# Designing a nanobody against a MaoC family dehydratase domain

The target is the MaoC family dehydratase N-terminal domain-containing protein of Calidifontibacillus erzurumensis.

Target sequence: MHYSSFIGKKTETVSIIIPRNIVREYAETVGLSLDIYTDVEKAREAGYPDLVLPATYPVLFWRYVKIPWLDLNLPLIHGKQSFSYNEPLVANQTYDCFIQLTDVSEKEKGNFLLQFLTHRLVITKNGDEAATATSVLILKNEKK

Starting nanobody: EVQLVESGGGLVQAGGSLRLSCVASGITIGFDLLAWYRQPPGNERDWVATIFFVIPSYADSVKGRFTVSRDNAKNTLYLQMNSLEPEDTATYYCWDFFRNIWGQGTLVTVSS

The predicted pose of the binder on its target:
């Protein structure tokens, strides 16, 4: 509705640890077969301290974060999705995560107003940015 | 109480199409990771397709023939199955990753 007043707003930061079994299960359910997702010894031979989280995993961090300005029961349309990495994410490591609303734009299309809400999910380790996931969510409302 | 209920299965000839539905109750499926699995007769359950937001993933055996989608307004997950083959015969289940909840399944039989 008036989401533009929340541009720049950040959620509270949460600490997240992803267990090995969750990483293995996610890899299976998205059809990934590389051993660094499932075999700890192979991950360690490749230079990681534990299983590597698959590259698309960061969007699942949305589940751990409460977003005060966004009602997830709304009929949200997921638009553009992108990821940025400074380092791979690893199982059984502690990460901090928050979500920030970074942009709001609007477009009229016929009898509808479309609101484009750009959220940036930020994952940090020891204060340093490890990865981000940027999601554009779309709300479609009839004009009155 | 959280439930997932599949429907839309049936008997279809090879080359045909079916659309499966999975309706969720007791939850909103907004940012859930949802998947389709199938269990062929006498075999283990196999992964078919997964969707999180609009990001789908597919097993190699179904790529280009099956499409997973969701309608959050109807709290429903879909599997559009085209160019069906007898090897697609199975009971199809939907699954919620975070809650580890399965539906009861819907049977798809593809005849040659």
């Amino acid at each position: 509705m008036h989401y533009s007043s929340f541009i720049g707003k950040k959620t509270e930061t949460v600490s997240i640890i992803i267990p090995r079994n969750i990483v293995r299960e996610y890899a299976e359910t998205v059809g990934l077969s590389l051993d660094i997702y499932t075999d700890v010894e192979k991950a360690r031979e490749a230079g990681y301290p534990d299983l590597v989280l698959p590259a698309t995993y960061p969007v699942l961090f949305w589940r751990y974060v409460k977003i005060p300005w966004l009602d997830l029961n709304l009929p949200l349309i997921h638009g553009k999705q992108s990821f940025s990495y400074n380092e791979p994410l690893v199982a059984n490591q502690t990460y901090d995560c928050f979500i920030q609303l970074t942009d709001v734009s609007e477009k009229e299309k016929g009898n509808f107003l479309l609101q484009f809400l750009t959220h940036r999910l930020v994952i940090t380790k020891n204060g340093d940015e490890a990865a981000t996931a940027t999601s554009v969510l779309i709300l479609k409302n009839e004009k009155k | 109480e959280v439930q997932l209920v599949e429907s839309g299965g049936g008997l279809v000839q090879a080359g045909g199409s079916l659309r499966l539905s999975c309706v969720a109750s007791g939850i909103t499926i907004g940012f859930d990771l949802l998947a389709w699995y199938r269990q062929p007769p006498g075999n283990e359950r196999d992964w078919v397709a997964t969707i999180f937001f609009v990001i789908p993933s597919y097993a190699d055996s179904v790529k280009g023939r099956f499409t997973v989608s969701r309608d959050n307004a109807k709290n429903t997950l879909y599997l559009q199955m085209n160019s069906l083959e007898p090897e697609d015969t199975a009971t199809y289940y939907c699954w919620d990753f975070f809650r580890n909840i399965w539906g009861q399944g819907t049977l798809v039989t593809v005849s040659s």

On the target, the site spans helical residues (E25, Y26, T29, V30, V59, L60, W62, R63), a loop (L72 to L76) and strand residues (H78, Q81, F83, L137). Numbering runs sequentially along each chain, without an antibody scheme.

All structures and outcomes here come from prediction, not experiment. Each design substitutes nanobody residues in the incumbent, the best design so far, and is compared with it.

## 1. G30Y+V54A+S57F

With G30Y+V54A+S57F, computed binding goes up sharply, making this the incumbent. In CDR1, glycine only grazes target L72, whereas Y30 rests against target L76. In CDR2, A54 draws back from target H78, and F57 replaces serine against target V30. Added nonpolar burial may help, although nanobody T28 and F31 lose some packing and no single substitution can be credited.

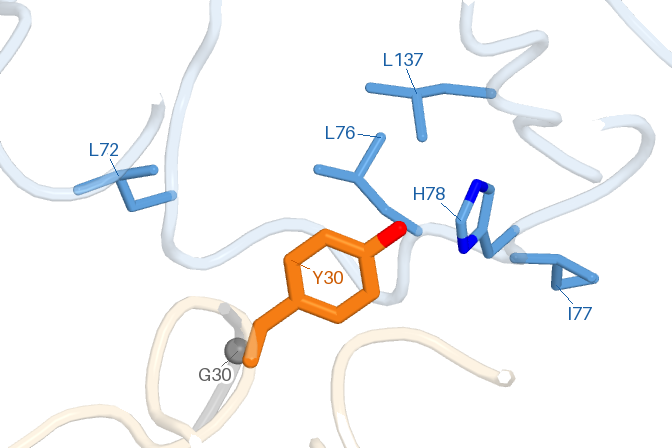
G30Y near target L72, L76 and H78, with the old side chain gray, the new one orange and target residues blue. Throughout, dashed lines are the polar contacts of just the one model drawn; the text goes by what most predictions agree on, which may be fewer bonds.

## 2. L33P+F57S

L33P+F57S scores far below the incumbent. Nanobody L33 lies against target Y26 and L60, and F57 against target V30, but the variant cannot be placed reliably. Both substitutions remove hydrophobic surface, and proline may also distort CDR1.

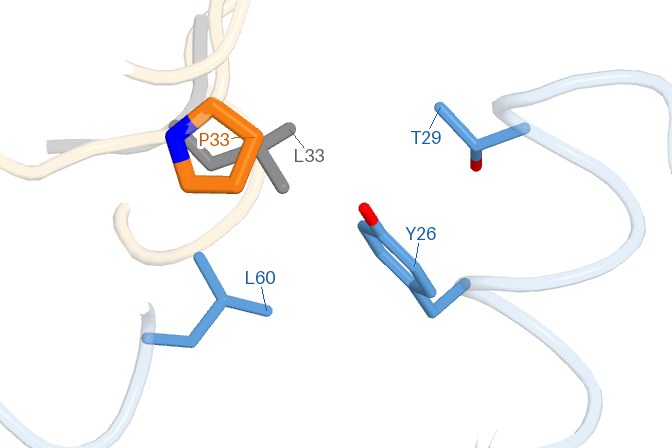
L33P with target Y26, T29 and L60.

## 3. L33R+F98Y

L33R+F98Y is a much poorer predicted binder, and its binding mode is uncertain. Arginine would bring a charge to leucine's nonpolar spot by target Y26 and L60, a plausible cost. Tyrosine adds a hydroxyl to the CDR3 ring that meets target L60 and R63.

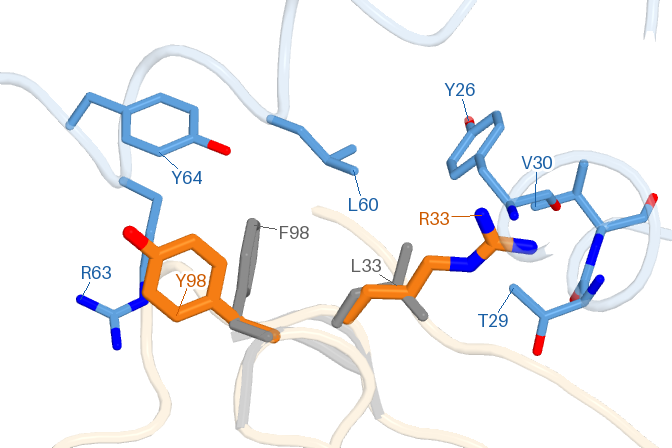
L33R+F98Y laid onto the earlier design's pose, near target Y26, L60 and R63.

## 4. T50V+N100R

T50V+N100R is expected to reduce affinity. Nanobody T50 hydrogen-bonds to target T29 and its backbone; valine, similar in shape but lacking the hydroxyl, can only pack there. Nanobody Y37 and W95 also lose contact with T29. These losses may outweigh the salt bridge that R100 forms with target E25, where asparagine had no steady partner.

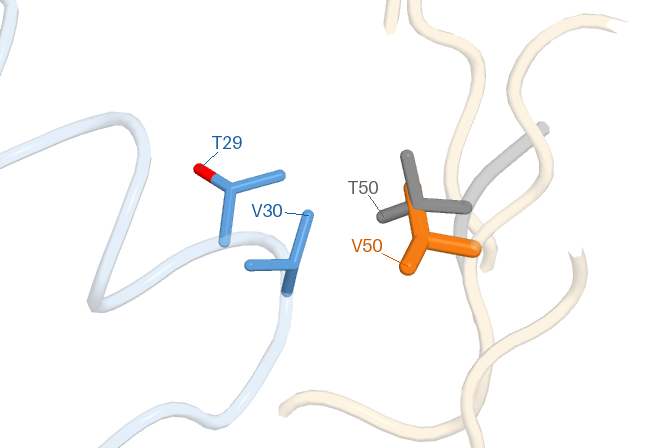
T50V beside target T29 and V30.

## 5. Y30I+L33I

Y30I+L33I is markedly inferior by the score. Yet I30 still touches target L76, and I33 still touches target Y26 and L60. Nanobody Y37 loses its hydrogen bond to target T29, but packing is gained elsewhere, so the contacts do not explain so large a drop.

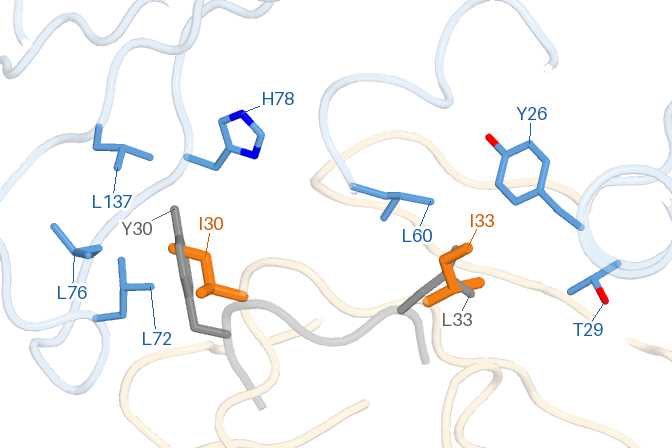
Y30I+L33I with target Y26, L60 and L76.

## 6. T50Y+F98W

Computed binding goes down steeply with T50Y+F98W, and no dependable complex emerges. Tyrosine may be too large for the place where threonine bonds to target T29. Tryptophan simultaneously enlarges the ring against target L60 and R63, so the cause cannot be isolated.

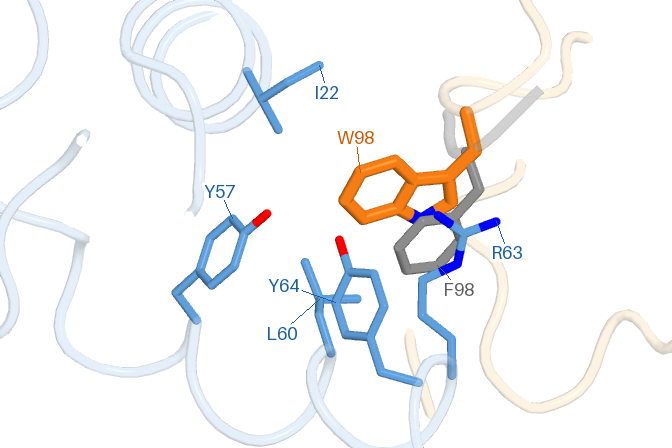
F98W near target L60, R63 and Y64.

## 7. Y30R+F31Y+L33F

Y30R+F31Y+L33F falls far below the incumbent in score. The old side chains cover a largely nonpolar stretch of the target: Y30 on L76, F31 on W62 and L72, and L33 on Y26 and L60. Added charge, polarity or bulk could each disturb it, but the variant's placement is too uncertain to say which.

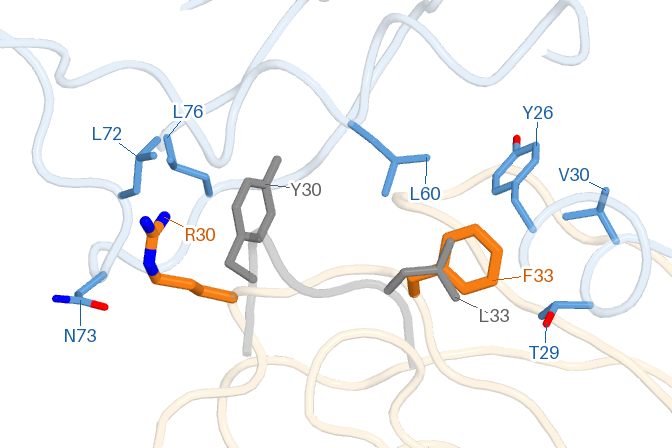
L33F and Y30R among target Y26, L60, L72 and L76.

## 8. D32Q+F52Y

D32Q+F52Y makes a poorer predicted binder. Neutral Q32 gives up aspartate's salt bridge and hardly reaches target R63. Y52 keeps phenylalanine's packing on target V59 and L60 and adds hydrogen bonds to their backbone. A buried hydroxyl must shed its water, so such bonds need not bring a net gain.

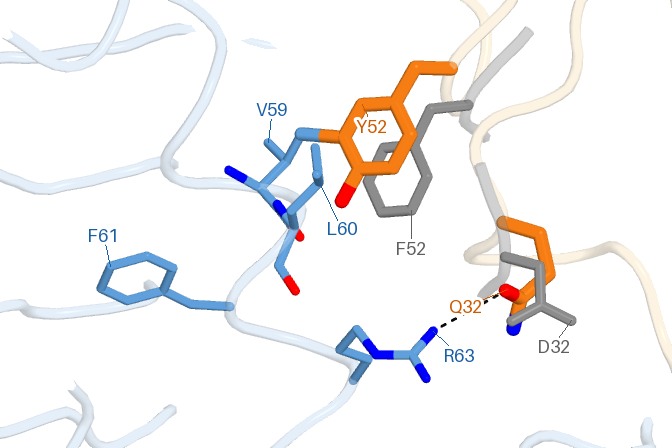
F52Y and D32Q beside target V59, L60 and R63.

## 9. A54G+F57S+F98L

A54G+F57S+F98L is expected to reduce affinity greatly, and the model finds no convincing fit. All three side chains shrink. A54 only brushes target H78, so the loss of aromatic rings, F57 from target V30 and F98 from target L60 and R63, seems the likelier cause.

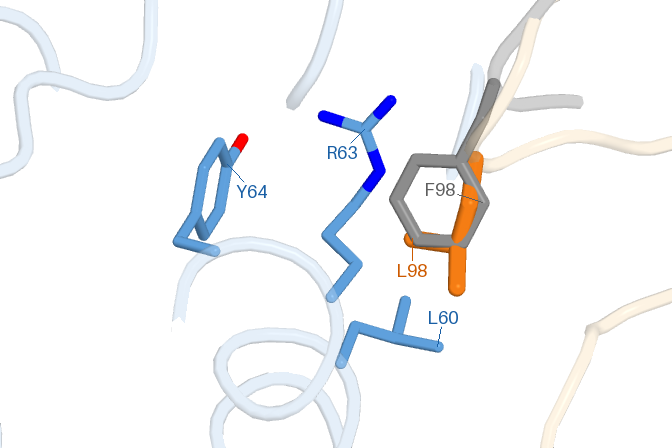
F98L with target L60, R63 and Y64.

## 10. Y30S+N100K

Y30S+N100K scores far above the incumbent and replaces it. Where tyrosine leaned on target L76, S30 hydrogen-bonds to the backbone of target L74 and, through its own backbone, to target H78. Nanobody T28 regains target N73, and F31 regains target L76 and L137, suggesting that a small residue lets CDR1 settle closer.

K100 forms a salt bridge with target E25, which asparagine did not. Arginine made that bridge in design 4 without rescuing it, and the two substitutions here cannot be weighed separately.

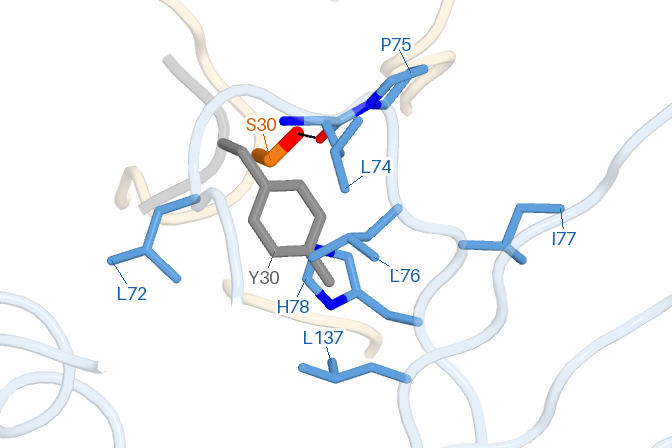
Y30S near target L74, L76 and H78.

## 11. S30E+L33Q

S30E+L33Q is strongly inferior by the score, with no trustworthy docking. Glutamate is probably too long to reproduce serine's bond to the backbone of target L74. Glutamine puts a polar amide where leucine now meets target Y26 and T29.

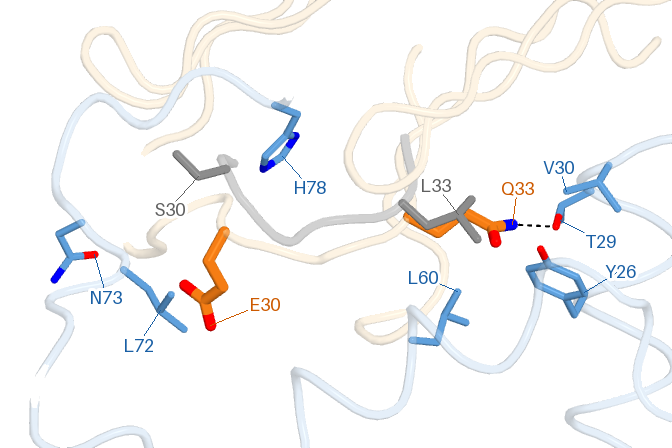
S30E+L33Q with target Y26, T29, L72 and H78.

## 12. D32Y+F53Y

With D32Y+F53Y, computed binding goes down. Y32 trades the salt bridge to target R63 for packing and a hydrogen bond. In CDR2, Y53 leaves target W62, reaches target Q81 and L137, and hydrogen-bonds to target H78 and the V136 backbone. Nanobody S30 loses its bond to target L74, so the new contacts may come at the expense of better ones.

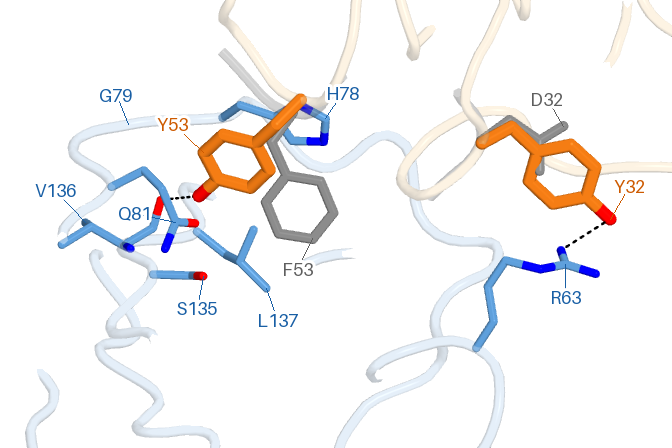
F53Y and D32Y near target R63, H78, Q81 and V136.

## 13. L33F+I55W

L33F+I55W is predicted to bind much more weakly. F33 adds target L60 to leucine's partners, and W55 in CDR2 keeps isoleucine's contacts with target T56, Q81 and F83. The larger rings may displace their neighbours: nanobody S30 loses its bond to target L74, and nanobody N72 its bond to target H78.

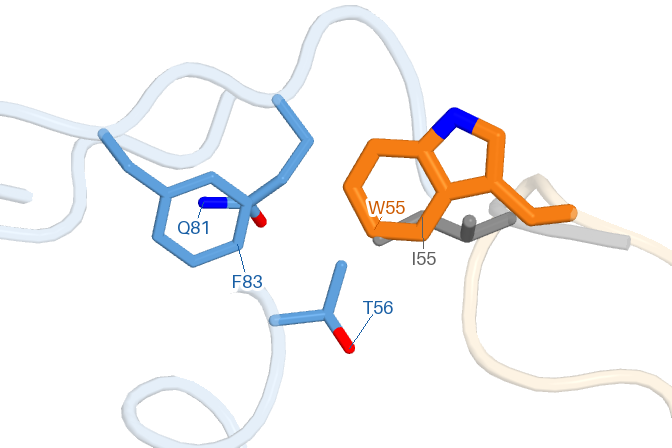
I55W against target T56, Q81 and F83.

## 14. T28N+F97N

T28N+F97N scores far below the incumbent. In CDR3, F97 spreads across target E25, Y26, T29 and L60, whereas N97 offers only a hydrogen bond to T29. That lost burial is the likeliest cost, though nanobody N28 also gives up threonine's packing on target N73, and S30 loses its bond to target L74.

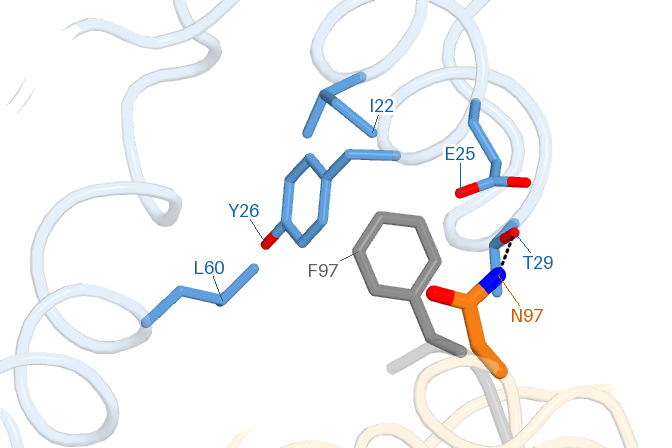
F97N among target E25, Y26, T29 and L60.

## 15. T28S+F52V

T28S+F52V is expected to enhance affinity and becomes the incumbent. Nanobody S28 stays against target N73, now hydrogen-bonding to its backbone. V52 touches target Y26 instead of V59 and L60, while nanobody L33 regains L60, perhaps using the freed space. The salt bridge from nanobody D32 to target R63 disappears, so its loss may not be the whole explanation for designs 8 and 12.

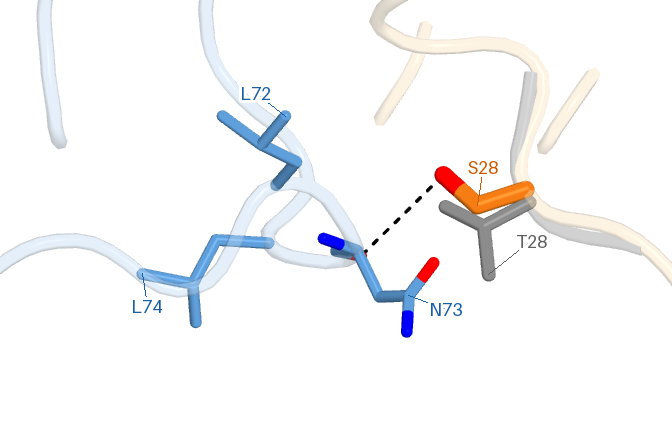
T28S beside target L72, N73 and L74.

## 16. F97Y+F98W

F97Y+F98W scores about level with the incumbent, which stays. Y97 keeps most of phenylalanine's packing, swaps target I22 for L60 and hydrogen-bonds to target E25. W98 meets target L60 and R63 just as F98 does. This tolerance hints that T50Y was the greater problem in design 6, although the surrounding sequence differs.

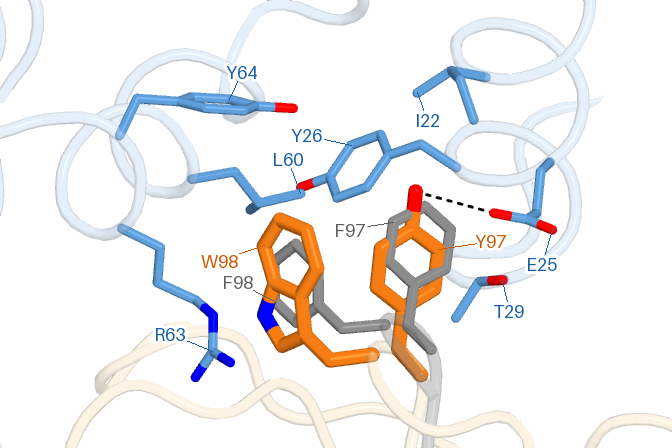
F97Y+F98W with target E25, Y26, L60 and R63.

## What this target wants

The best design overall is design 15, a far better predicted binder than the start, with a confidently modelled interface. It carries T28S+G30S+F52V+V54A+S57F+N100K.

Final nanobody: EVQLVESGGGLVQAGGSLRLSCVASGISISFDLLAWYRQPPGNERDWVATIVFAIPFYADSVKGRFTVSRDNAKNTLYLQMNSLEPEDTATYYCWDFFRKIWGQGTLVTVSS

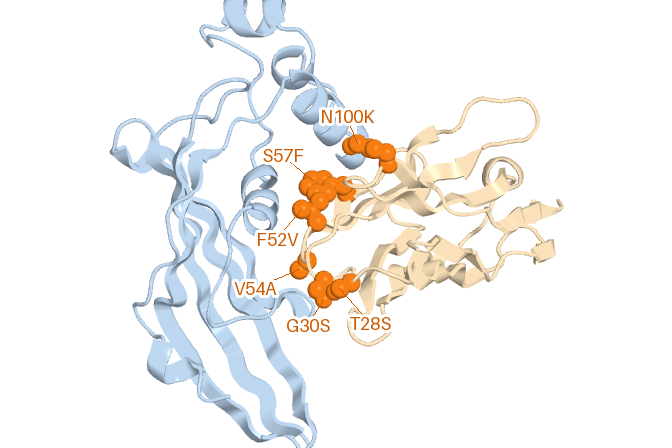
The final complex, with the target pale blue, the nanobody pale orange and side chains that differ from the start as orange spheres.

The predictions favor a hydrophobic core, with nanobody F31 on target W62, L72, L76 and L137, and L33 on target Y26 and L60. In CDR2, F53 covers target V59, W62 and H78, I55 meets target Q81 and F83, and F57 lies on target V30. CDR3 appears to need aromatics at 97 and 98 against the target helices, while framework W47 covers target T29 to G31.

Around this core, the predictions favor small hydroxyl residues that bond to the target backbone: nanobody S28 to N73, S30 to L74 and T50 to T29. Compact side chains at nanobody 52 and 54 appear to fit, as does a positive charge at 100 facing target E25.

They disfavor replacing nanobody L33, adding bulk at 50 or 55, placing long charged residues at 30, and removing the rings at 57, 97 or 98. These are inferences, since every substitution came with others. Extra hydrogen bonds alone do not ensure better predicted binding, especially when existing contacts are displaced.